# Side-chain requirements of an antibody Fv directed at D-aminoacyl-tRNA deacylase

The target is D-aminoacyl-tRNA deacylase from Stutzerimonas stutzeri: MKGLIQRVRHARVEVAGEIVGAIDQGLLVLVGVEREDDQARADKLLHKLLNYRVFGDEQGKMNRSLKDIGGGLLLVSQFTLAADTRSGLRPSFSSAAPPAHGEALYDYLLARARDQHPEVACGRFGAEMQVHLVNDGPVTFLLES

The starting binder is an antibody Fv: VH: QVQLQESGPGLVKPSETLSLTCTVSGFSVTKFNWHWVRQAPGKGLEWLGVILFGGNTKYNTPFTSRLTISVDTSKNQFSLKLSSVTAADTAVYYCARLLWSEDYHWGQGTLVTVSS VL: EIVLTQSPDFQSVTPKEKVTITCRASQSDDGPAHWYQQKPDQSPKLLIKHTSLLESGIPSRFSGSGSGTDFTLTINSLEAEDAATYYCQQNLRRIPTFGQGTKLEIK

Modelled complex:
């Protein structure tokens, strides 16, 4: 399961002009569910999302996790993140989960995140979304489980 | 339903320590960020500090030398101690959950008067 | 540190008038503003979150707008019960900052 994380000052998701999820300082995560993913891979990805050290300490070094700063977690489904782009000028989605499996694991990830973290927001699975963010840094990582 | 209730002495002598407790009901004190805000009579809201659910604290700059915020998990409470108080510390003190993306909760507030 | 400056500090208003309160941040982080109403001897009450989203149970005569450093609270048809002090608020890296307040009184 892939999570493209961006460290943000603020982020929000709009659908048809309405805000459906928003956070202050924290992580915006684009989630790509792969065909062979399961709940165990979702749990491993979530552990990384909450504990990966990407926030600055008092000396400006990235020694703090999302948990350490009490930051927000904004989870947005992004099936194109599961694409294979290594050959040609067209993406291959053979590794991407079918929509039903992708939605089930995204919902599982979201539920588990809400059990473990106080500030969790989300996009709308399968919708056309406008994702607004200020990347703070910039700092961007592709996390995999 | 989350509820916040401040408690503590309403009168504190100058140079002593102001001590307040916020009792949290309907949610675990260990799973959220908890704030203290005060309001002097006739004045605006002044943020004092926060304790993050991971245990770290952040204090407003004028208070860094005098303010301590702590958590008591066994009583589901968090506390404020403000040392070396003066008449300028007379205010209504609020405990609060200030997460704008979920729920905002304010205690009812408690007036603390600093007077000899 | 962000300083939030509201305008006006005080306004005496007539019922059914449109009232506009402004909030200006000393610097922008492209973050939203939030608005509170406080009546005497009461805790602050959230009116508007995320600059323009009305909190549940708040009358539709209240609205918010703005971006960057400039934010506005509007009351489109003032009612007597709207006499209160209004505060804007922003967060910078999880640290909340409040404006100095705007007091509205009924003429």
């Amino acid at each position: 399961m892939k999570g493209l994380i961006q460290r943000v000052r603020h982020a929000r998701v709009e659908v048809a002009g309405e805000i459906v999820g928003a956070i202050d300082q924290g992580l915006l995560v684009l989630v790509g569910v792969e065909r062979e993913d399961d709940q165990a891979r979702a749990d491993k990805l979530l552990h990384k999302l909450l504990n990966y050290r990407v926030f600055g300490d008092e000396q400006g070094k990235m020694n703090r996790s999302l948990k350490d700063i009490g930051g927000g977690l904004l989870l947005v489904s992004q099936f194109t993140l599961a694409a294979d782009t290594r050959s040609g000028l067209r993406p291959s989605f053979s590794s991407a989960a079918p929509p039903a499996h992708g939605e089930a694991l995204y919902d599982y990830l979201l539920a588990r995140a809400r059990d473990q973290h106080p500030e969790v927001a989300c996009g709308r699975f399968g919708a056309e979304m406008q994702v607004h963010l200020v990347n703070d840094g910039p700092v961007t990582f592709l996390l995999e489980s | 339903q989350v509820q916040l209730q401040e408690s503590g002495p309403g009168l504190v002598k100058p140079s002593e320590t102001l001590s307040l407790t916020c009792t949290v009901s309907g949610f675990s004190v260990t799973k959220f960020n908890w704030h203290w805000v005060r309001q002097a009579p006739g004045k605006g809201l002044e943020w004092l500090g926060v304790i993050l659910f991971g245990g770290n604290t952040k204090y407003n700059t004028p208070f860094t030398s005098r303010l301590t915020i702590s958590v008591d998990t066994s009583k589901n409470q968090f506390s404020l101690k403000l040392s070396s108080v003066t008449a300028a510390d007379t205010a209504v003190y609020y405990c609060a959950r200030l997460l704008w993306s979920e729920d905002y909760h304010w205690g009812q507030g408690t007036l603390v008067t600093v007077s000899s | 540190e962000i300083v939030l400056t509201q305008s006006p500090d005080f306004q005496s208003v007539t019922p059914k008038e449109k009232v506009t309160i402004t909030c200006r941040a000393s610097q922008s982080d492209d973050g939203p503003a939030h608005w509170y109403q406080q009546k005497p001897d009461q805790s602050p009450k959230l009116l508007i979150k995320h600059t323009s989203l009305l909190e549940s149970g708040i009358p539709s005569r209240f609205s918010g707008s703005g971006s960057g450093t400039d934010f506005t609270l509007t009351i489109n048809s003032l009612e007597a019960e709207d006499a209160a002090t209004y505060y804007c608020q922003q967060n910078l890296r999880r640290i909340p900052t409040f404006g100095q307040g705007t007091k509205l009184e009924i003429k």

Numbering is sequential along each chain. Binder residues are labelled heavy or light, and unlabelled residues belong to the target. All structures and binding outcomes here come from computation, not measurement.

The site spans strands, helix ends and loops. The heavy chain initially covers K67 to G70 and H117 to E119, and reaches A22 to D24. The light chain meets H10, A22, D24, Q25, V134 and D136, with light R94 extending to G70, G71 and E119.

## Design 1

Next to the starting binder, the variant with light D29Q and light H50M is predicted to bind far worse. Originally, light D29 hydrogen-bonds to H10 and light H50 rests against A22. The variant has no reliable modelled placement, so contacts cannot explain the loss.

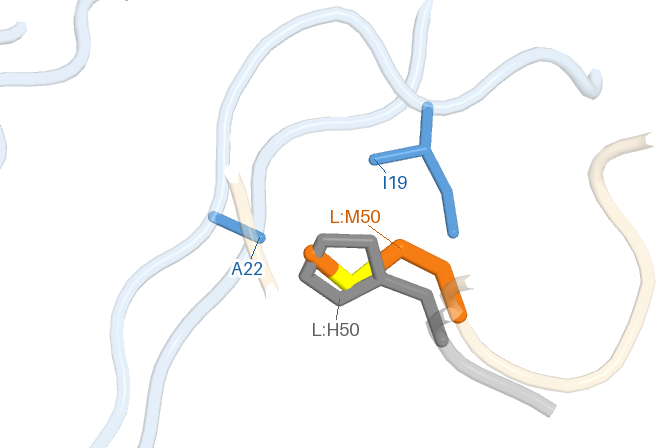
Light H50M near I19 and A22, with the old side chain gray, the new one orange and target residues blue. Only one of the repeated predictions is pictured each time, with dashes for its possible hydrogen bonds; the discussion ignores those that don't recur across predictions.

## Design 2

Should the binder carry heavy N33Y and heavy F53W, its predicted affinity falls sharply. Heavy N33 had bonded to the G70 backbone, and heavy F53 had lain against K67, H117 and P118. Two larger side chains may crowd this surface, but the new complex is too uncertain to tell.

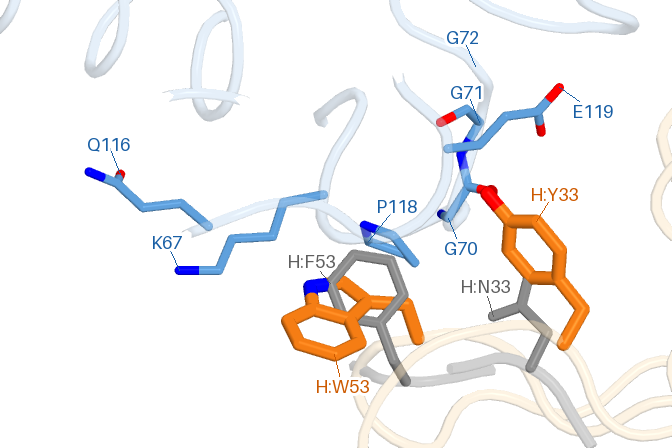
Heavy N33Y and heavy F53W with K67, G70 and P118.

## Design 3

In computed binding, heavy K31V with heavy W100Y is a large step backward. Heavy K31 only grazes D115 and P118, whereas heavy W100 covers A22 to D24 and hydrogen-bonds to D24. Replacing the tryptophan seems the likelier cause, although no dependable pose confirms this.

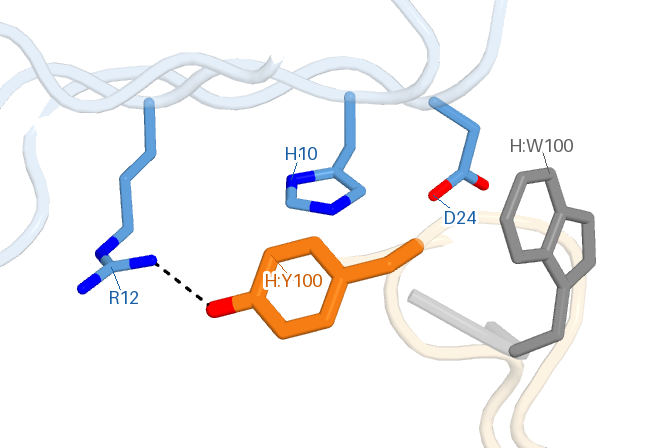
Heavy W100Y with H10, R12 and D24, the old binder overlaid on the new pose.

## Design 4

Once light P32T and light R93K are made, the modelled interaction is severely undermined. The proline had touched H10, while the arginine had met Q25 and paired with D136, close to the like-charged R9. Lysine keeps the charge, and without a trustworthy structure the loss remains unexplained.

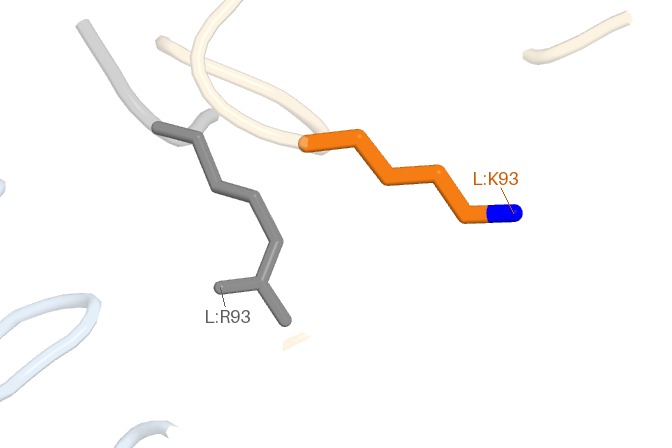
Light R93K, with the old binder overlaid on the new pose.

## Design 5

The variant with heavy E102S and light R94H probably loses predicted affinity. Heavy E102 had little contact to give up. Light H94 still touches Q25 but lacks the arginine's G71 contact, G70 backbone bond and E119 salt bridge, which may account for the decline. Light N91 also loses its bond to D24.

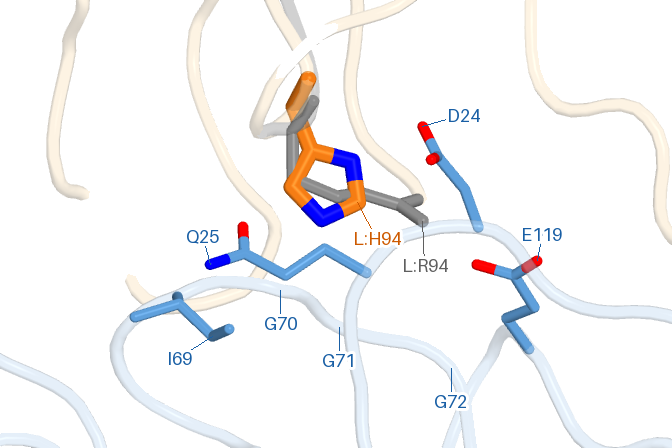
Light R94H with Q25, G70, G71 and E119.

## Design 6

Next to the running best, the variant with light H50Y and light R93L is predicted to bind about equally well. The tyrosine reaches I19 as well as A22. The leucine forfeits the D136 salt bridge but removes a positive charge beside R9, which now pairs with light D29. These changes plausibly cancel.

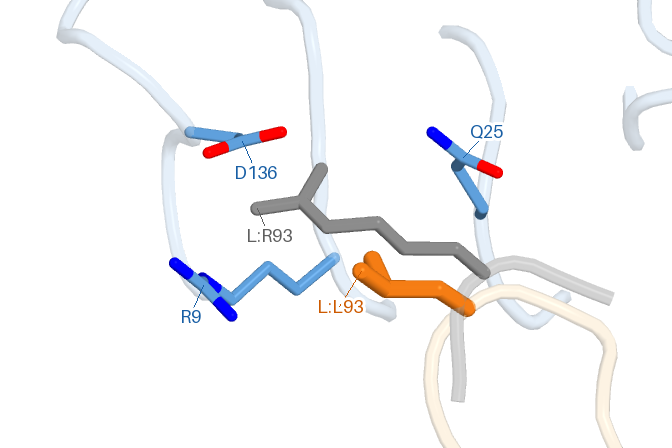
Light R93L with R9, Q25 and D136.

## Design 7

Should the binder carry light R94N alone, its expected affinity drops steeply. Asparagine is short and neutral, so it presumably cannot replace the arginine's links to Q25, G70, G71 and E119 in this setting. The variant settles into no convincing pose.

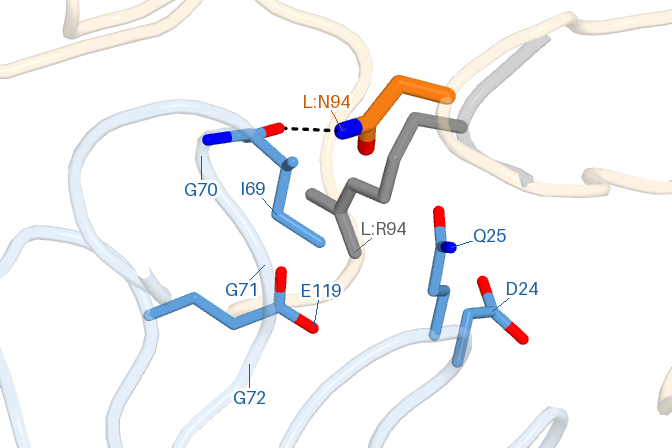
Light R94N with Q25, G70, G71 and E119.

## Design 8

In predicted binding, heavy W100Q with light R94N is an improvement, and the pair replaces the starting binder as the running best. Light N94 makes only glancing contact. Heavy Q100 leaves the tryptophan's A22 to D24 patch to bond with the G70 backbone and lie against E119. Heavy R97 gains a salt bridge to E119, and heavy K31 a bond to the R114 backbone.

Since only heavy W100Q separates this design from design 7, it rescues the binder carrying light N94. The heavy chain appears to take over the polar partners that the light-chain arginine releases.

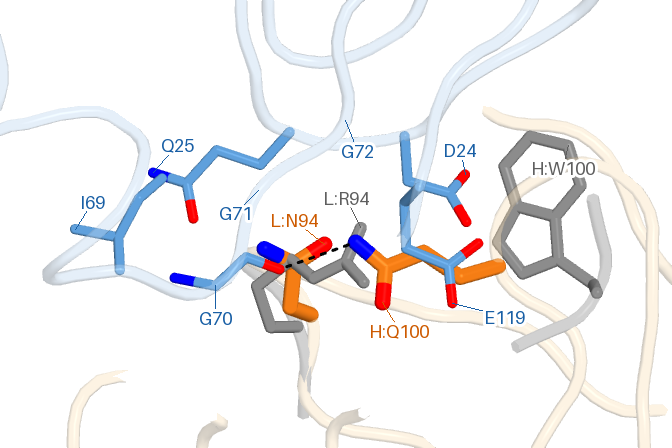
Heavy W100Q and light R94N with D24, Q25, G70 and E119.

## Design 9

Once heavy N33H and heavy G54N are made, the modelled interaction is strengthened, and both are carried forward. The histidine keeps the bond to the G70 backbone and adds contact with P118. The asparagine bonds to the K67 backbone, which glycine scarcely reached, and light N94 now engages Q25. Both new side chains seem suited to exposed backbone, though their contributions cannot be separated.

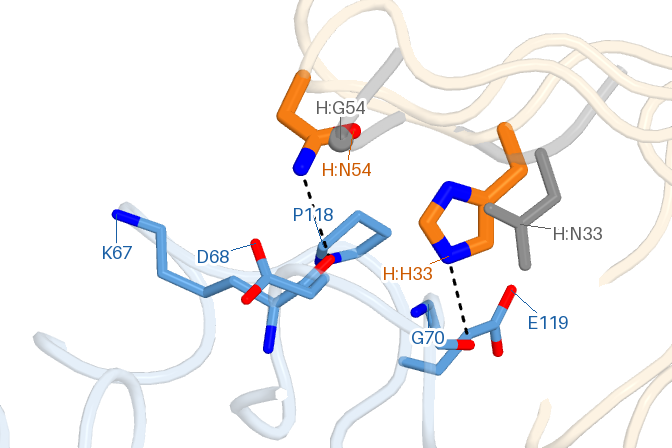
Heavy N33H and heavy G54N with K67, G70 and P118.

## Design 10

The variant with heavy N56G and light G31Y loses predicted affinity. The tyrosine leans on R9, but the glycine gives up a bond to the D68 backbone. Heavy L52 also leaves I69 and G70, and heavy R97 parts from E119. Together these losses may outweigh the gains, which include new heavy S101 hydrogen bonds.

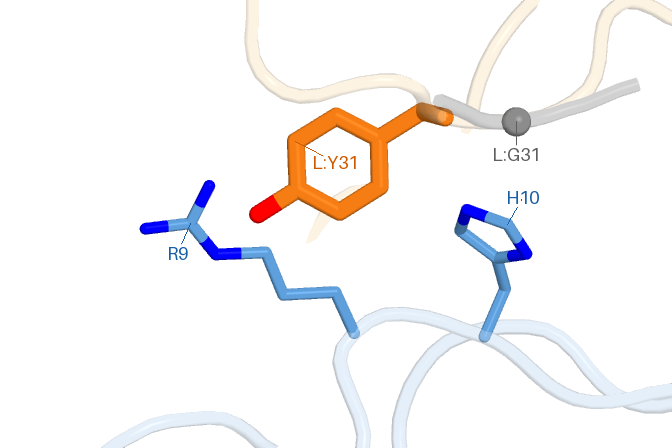
Light G31Y with R9 and H10.

## Design 11

Next to the running best, the variant with light D29Q and light N94H is expected to bind similarly. The glutamine drops the aspartate's bonds to H10, and the histidine exchanges Q25 for G71. A salt bridge from heavy K31 to D115 and new bonds to the D68 and P118 backbones may compensate.

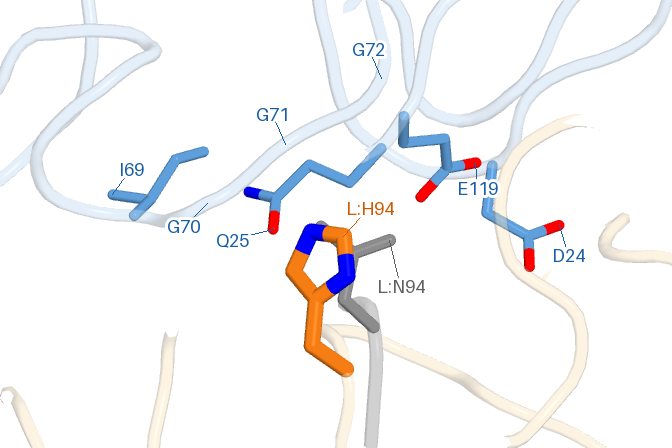
Light N94H with Q25, G70 and G71.

## Design 12

Should the binder carry heavy R97K and light R93L, its computed affinity holds roughly steady. Lysine preserves the E119 salt bridge, suggesting that charge matters more there than shape. Leucine again sheds both the contacts with Q25 and D136 and the likely repulsion from R9.

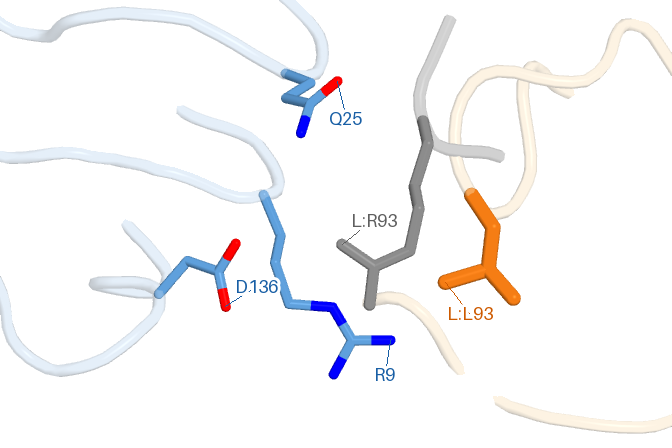
Light R93L with R9, Q25 and D136.

## Design 13

In predicted binding, heavy F53A with heavy N56G is neither a clear gain nor a clear loss. Packing against K67 and P118 largely disappears, as does the D68 backbone bond. New hydrogen bonds from heavy N54 to D68 and from heavy R97 to the P118 backbone may make up the difference.

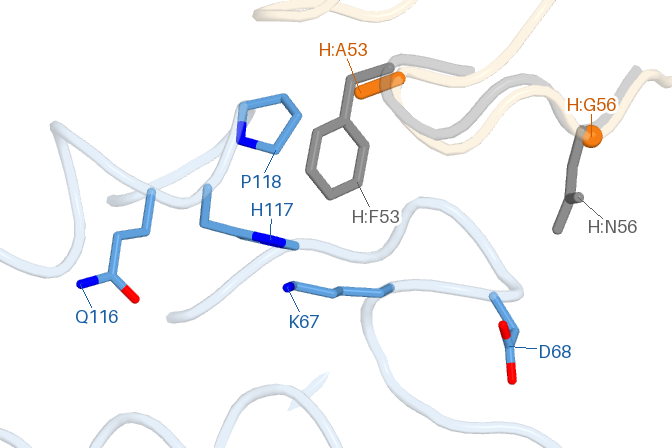
Heavy F53A and heavy N56G with K67, D68 and P118.

## Design 14

Once heavy L52H and light S52I are made, the modelled interaction is weakened. The isoleucine gains nonpolar contact with I19, but the histidine only brushes I69 and G70, where leucine had fitted. A polar ring may suit that patch poorly, although neither mutation is tested alone.

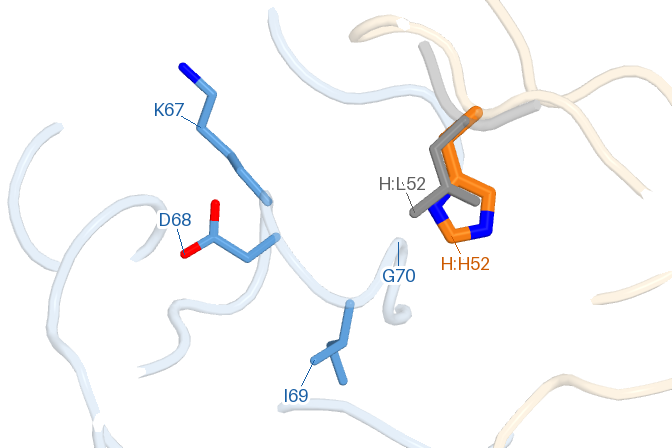
Heavy L52H with D68, I69 and G70.

## Design 15

The variant with light P32Q and light N94Y roughly keeps its predicted affinity. The glutamine adds a hydrogen bond to H10, while light D29 loses one there. The tyrosine spreads over Q25, F55, I69 and G71 but surrenders the Q25 backbone bond, apparently an even exchange overall.

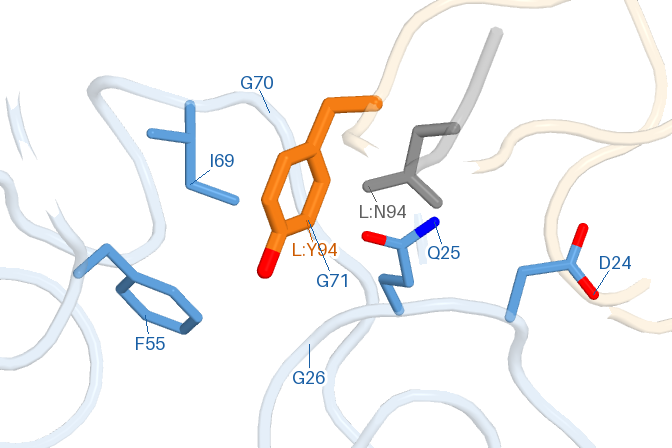
Light N94Y with Q25, F55, I69 and G71.

## Design 16

Next to the running best, the light P32L variant is predicted to bind better, and the mutation is retained. Where proline touched H10, leucine reaches R12 and I19, and light H50 and light L53 also close onto I19. This nonpolar cluster probably repays the loss of the bond between heavy Q100 and G70.

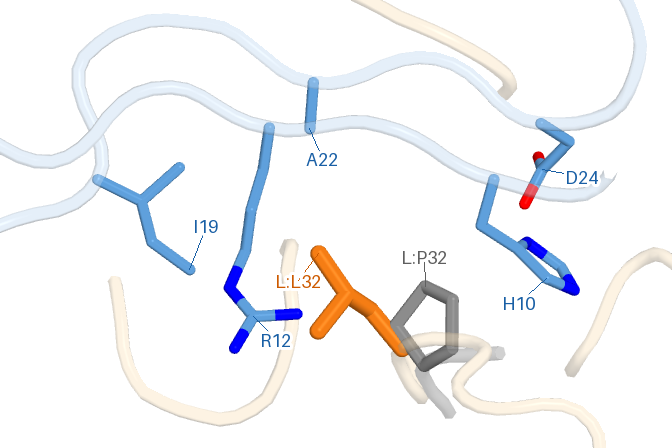
Light P32L with H10, R12 and I19.

## Design 17

Should the binder carry heavy E102Y and light R93D, its predicted affinity falls. The aspartate trades Q25 contact for a salt bridge with R9, but the tyrosine abandons the one that heavy E102 now makes with R114. Heavy H33 also loses G70, and heavy F32 loses P118. One new charge pair seems insufficient to offset this heavy-chain disruption.

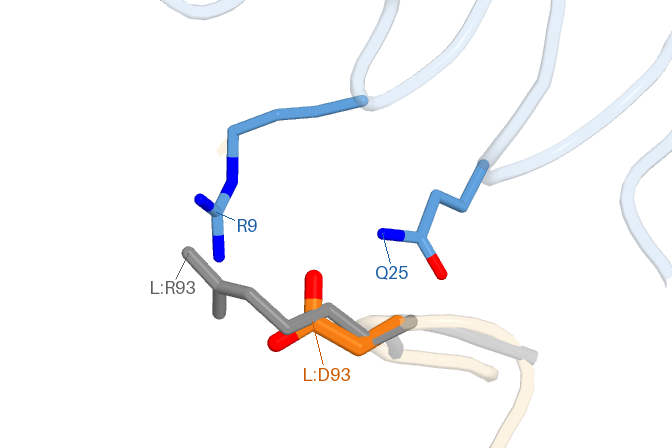
Light R93D with R9 and Q25.

## Design 18

In computed binding, light R93Y is about level with the running best. The ring covers R9 and D136 in addition to Q25, while heavy L52 loses G70 and heavy K58 loses its bond to the I69 backbone. Broader contact here brings no evident net benefit.

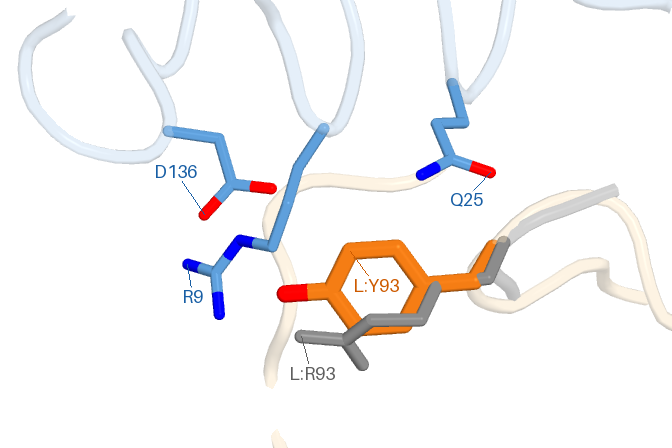
Light R93Y with R9, Q25 and D136.

## Design 19

Once heavy S101T and light L53V are made, the predicted interaction is essentially preserved. Threonine loses the serine's bond to the A22 backbone but adds one to E119 and nestles against E119 and V120. Valine still touches I19. Gains and losses elsewhere appear to balance as well.

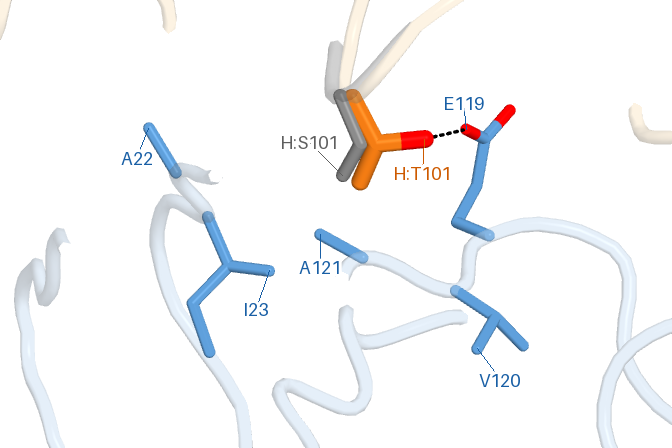
Heavy S101T with A22, E119 and V120.

## What the target wants from a binder

The overall best is design 16, which carries heavy N33H, heavy G54N, heavy W100Q, light P32L and light R94N. Its interface is confidently modelled, and it is predicted to bind far better than the starting binder.

Its sequence is: VH: QVQLQESGPGLVKPSETLSLTCTVSGFSVTKFHWHWVRQAPGKGLEWLGVILFNGNTKYNTPFTSRLTISVDTSKNQFSLKLSSVTAADTAVYYCARLLQSEDYHWGQGTLVTVSS VL: EIVLTQSPDFQSVTPKEKVTITCRASQSDDGLAHWYQQKPDQSPKLLIKHTSLLESGIPSRFSGSGSGTDFTLTINSLEAEDAATYYCQQNLRNIPTFGQGTKLEIK

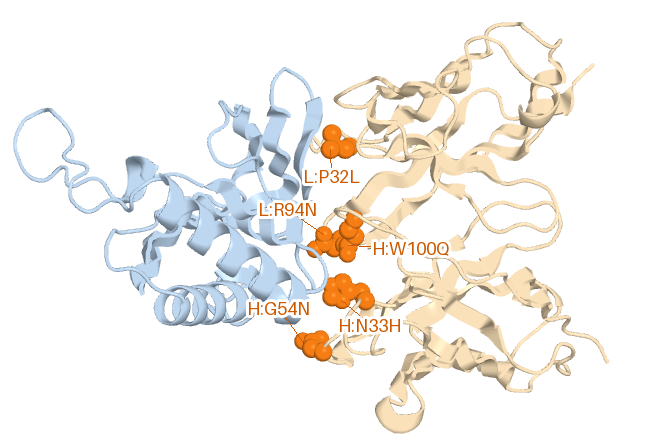
The final complex, with the target pale blue, the binder pale orange and the mutated side chains as orange spheres.

The predictions favor polar side chains that meet exposed backbone: heavy H33 at G70, heavy N54 at K67 and light N94 at Q25. Around E119 they favor heavy Q100 and a positive charge, arginine or lysine, at heavy position 97, with acidic heavy E102 nearby facing R114. Nonpolar contact comes from heavy L52 on I69 and G70, and from light L32 and its neighbors on I19. Light L32 is the only single mutation that improves on a running best.

Light position 93 is more permissive, accepting leucine or tyrosine without predicted gain, and heavy positions 53 and 56 tolerate being trimmed together once heavy N54 is present.

The predictions disfavor replacing light R94 while heavy W100 remains. Less certainly, because the evidence comes from paired mutations, they disfavor histidine at heavy position 52, removing the acid at heavy position 102, and enlarging heavy positions 33 and 53 to tyrosine and tryptophan together.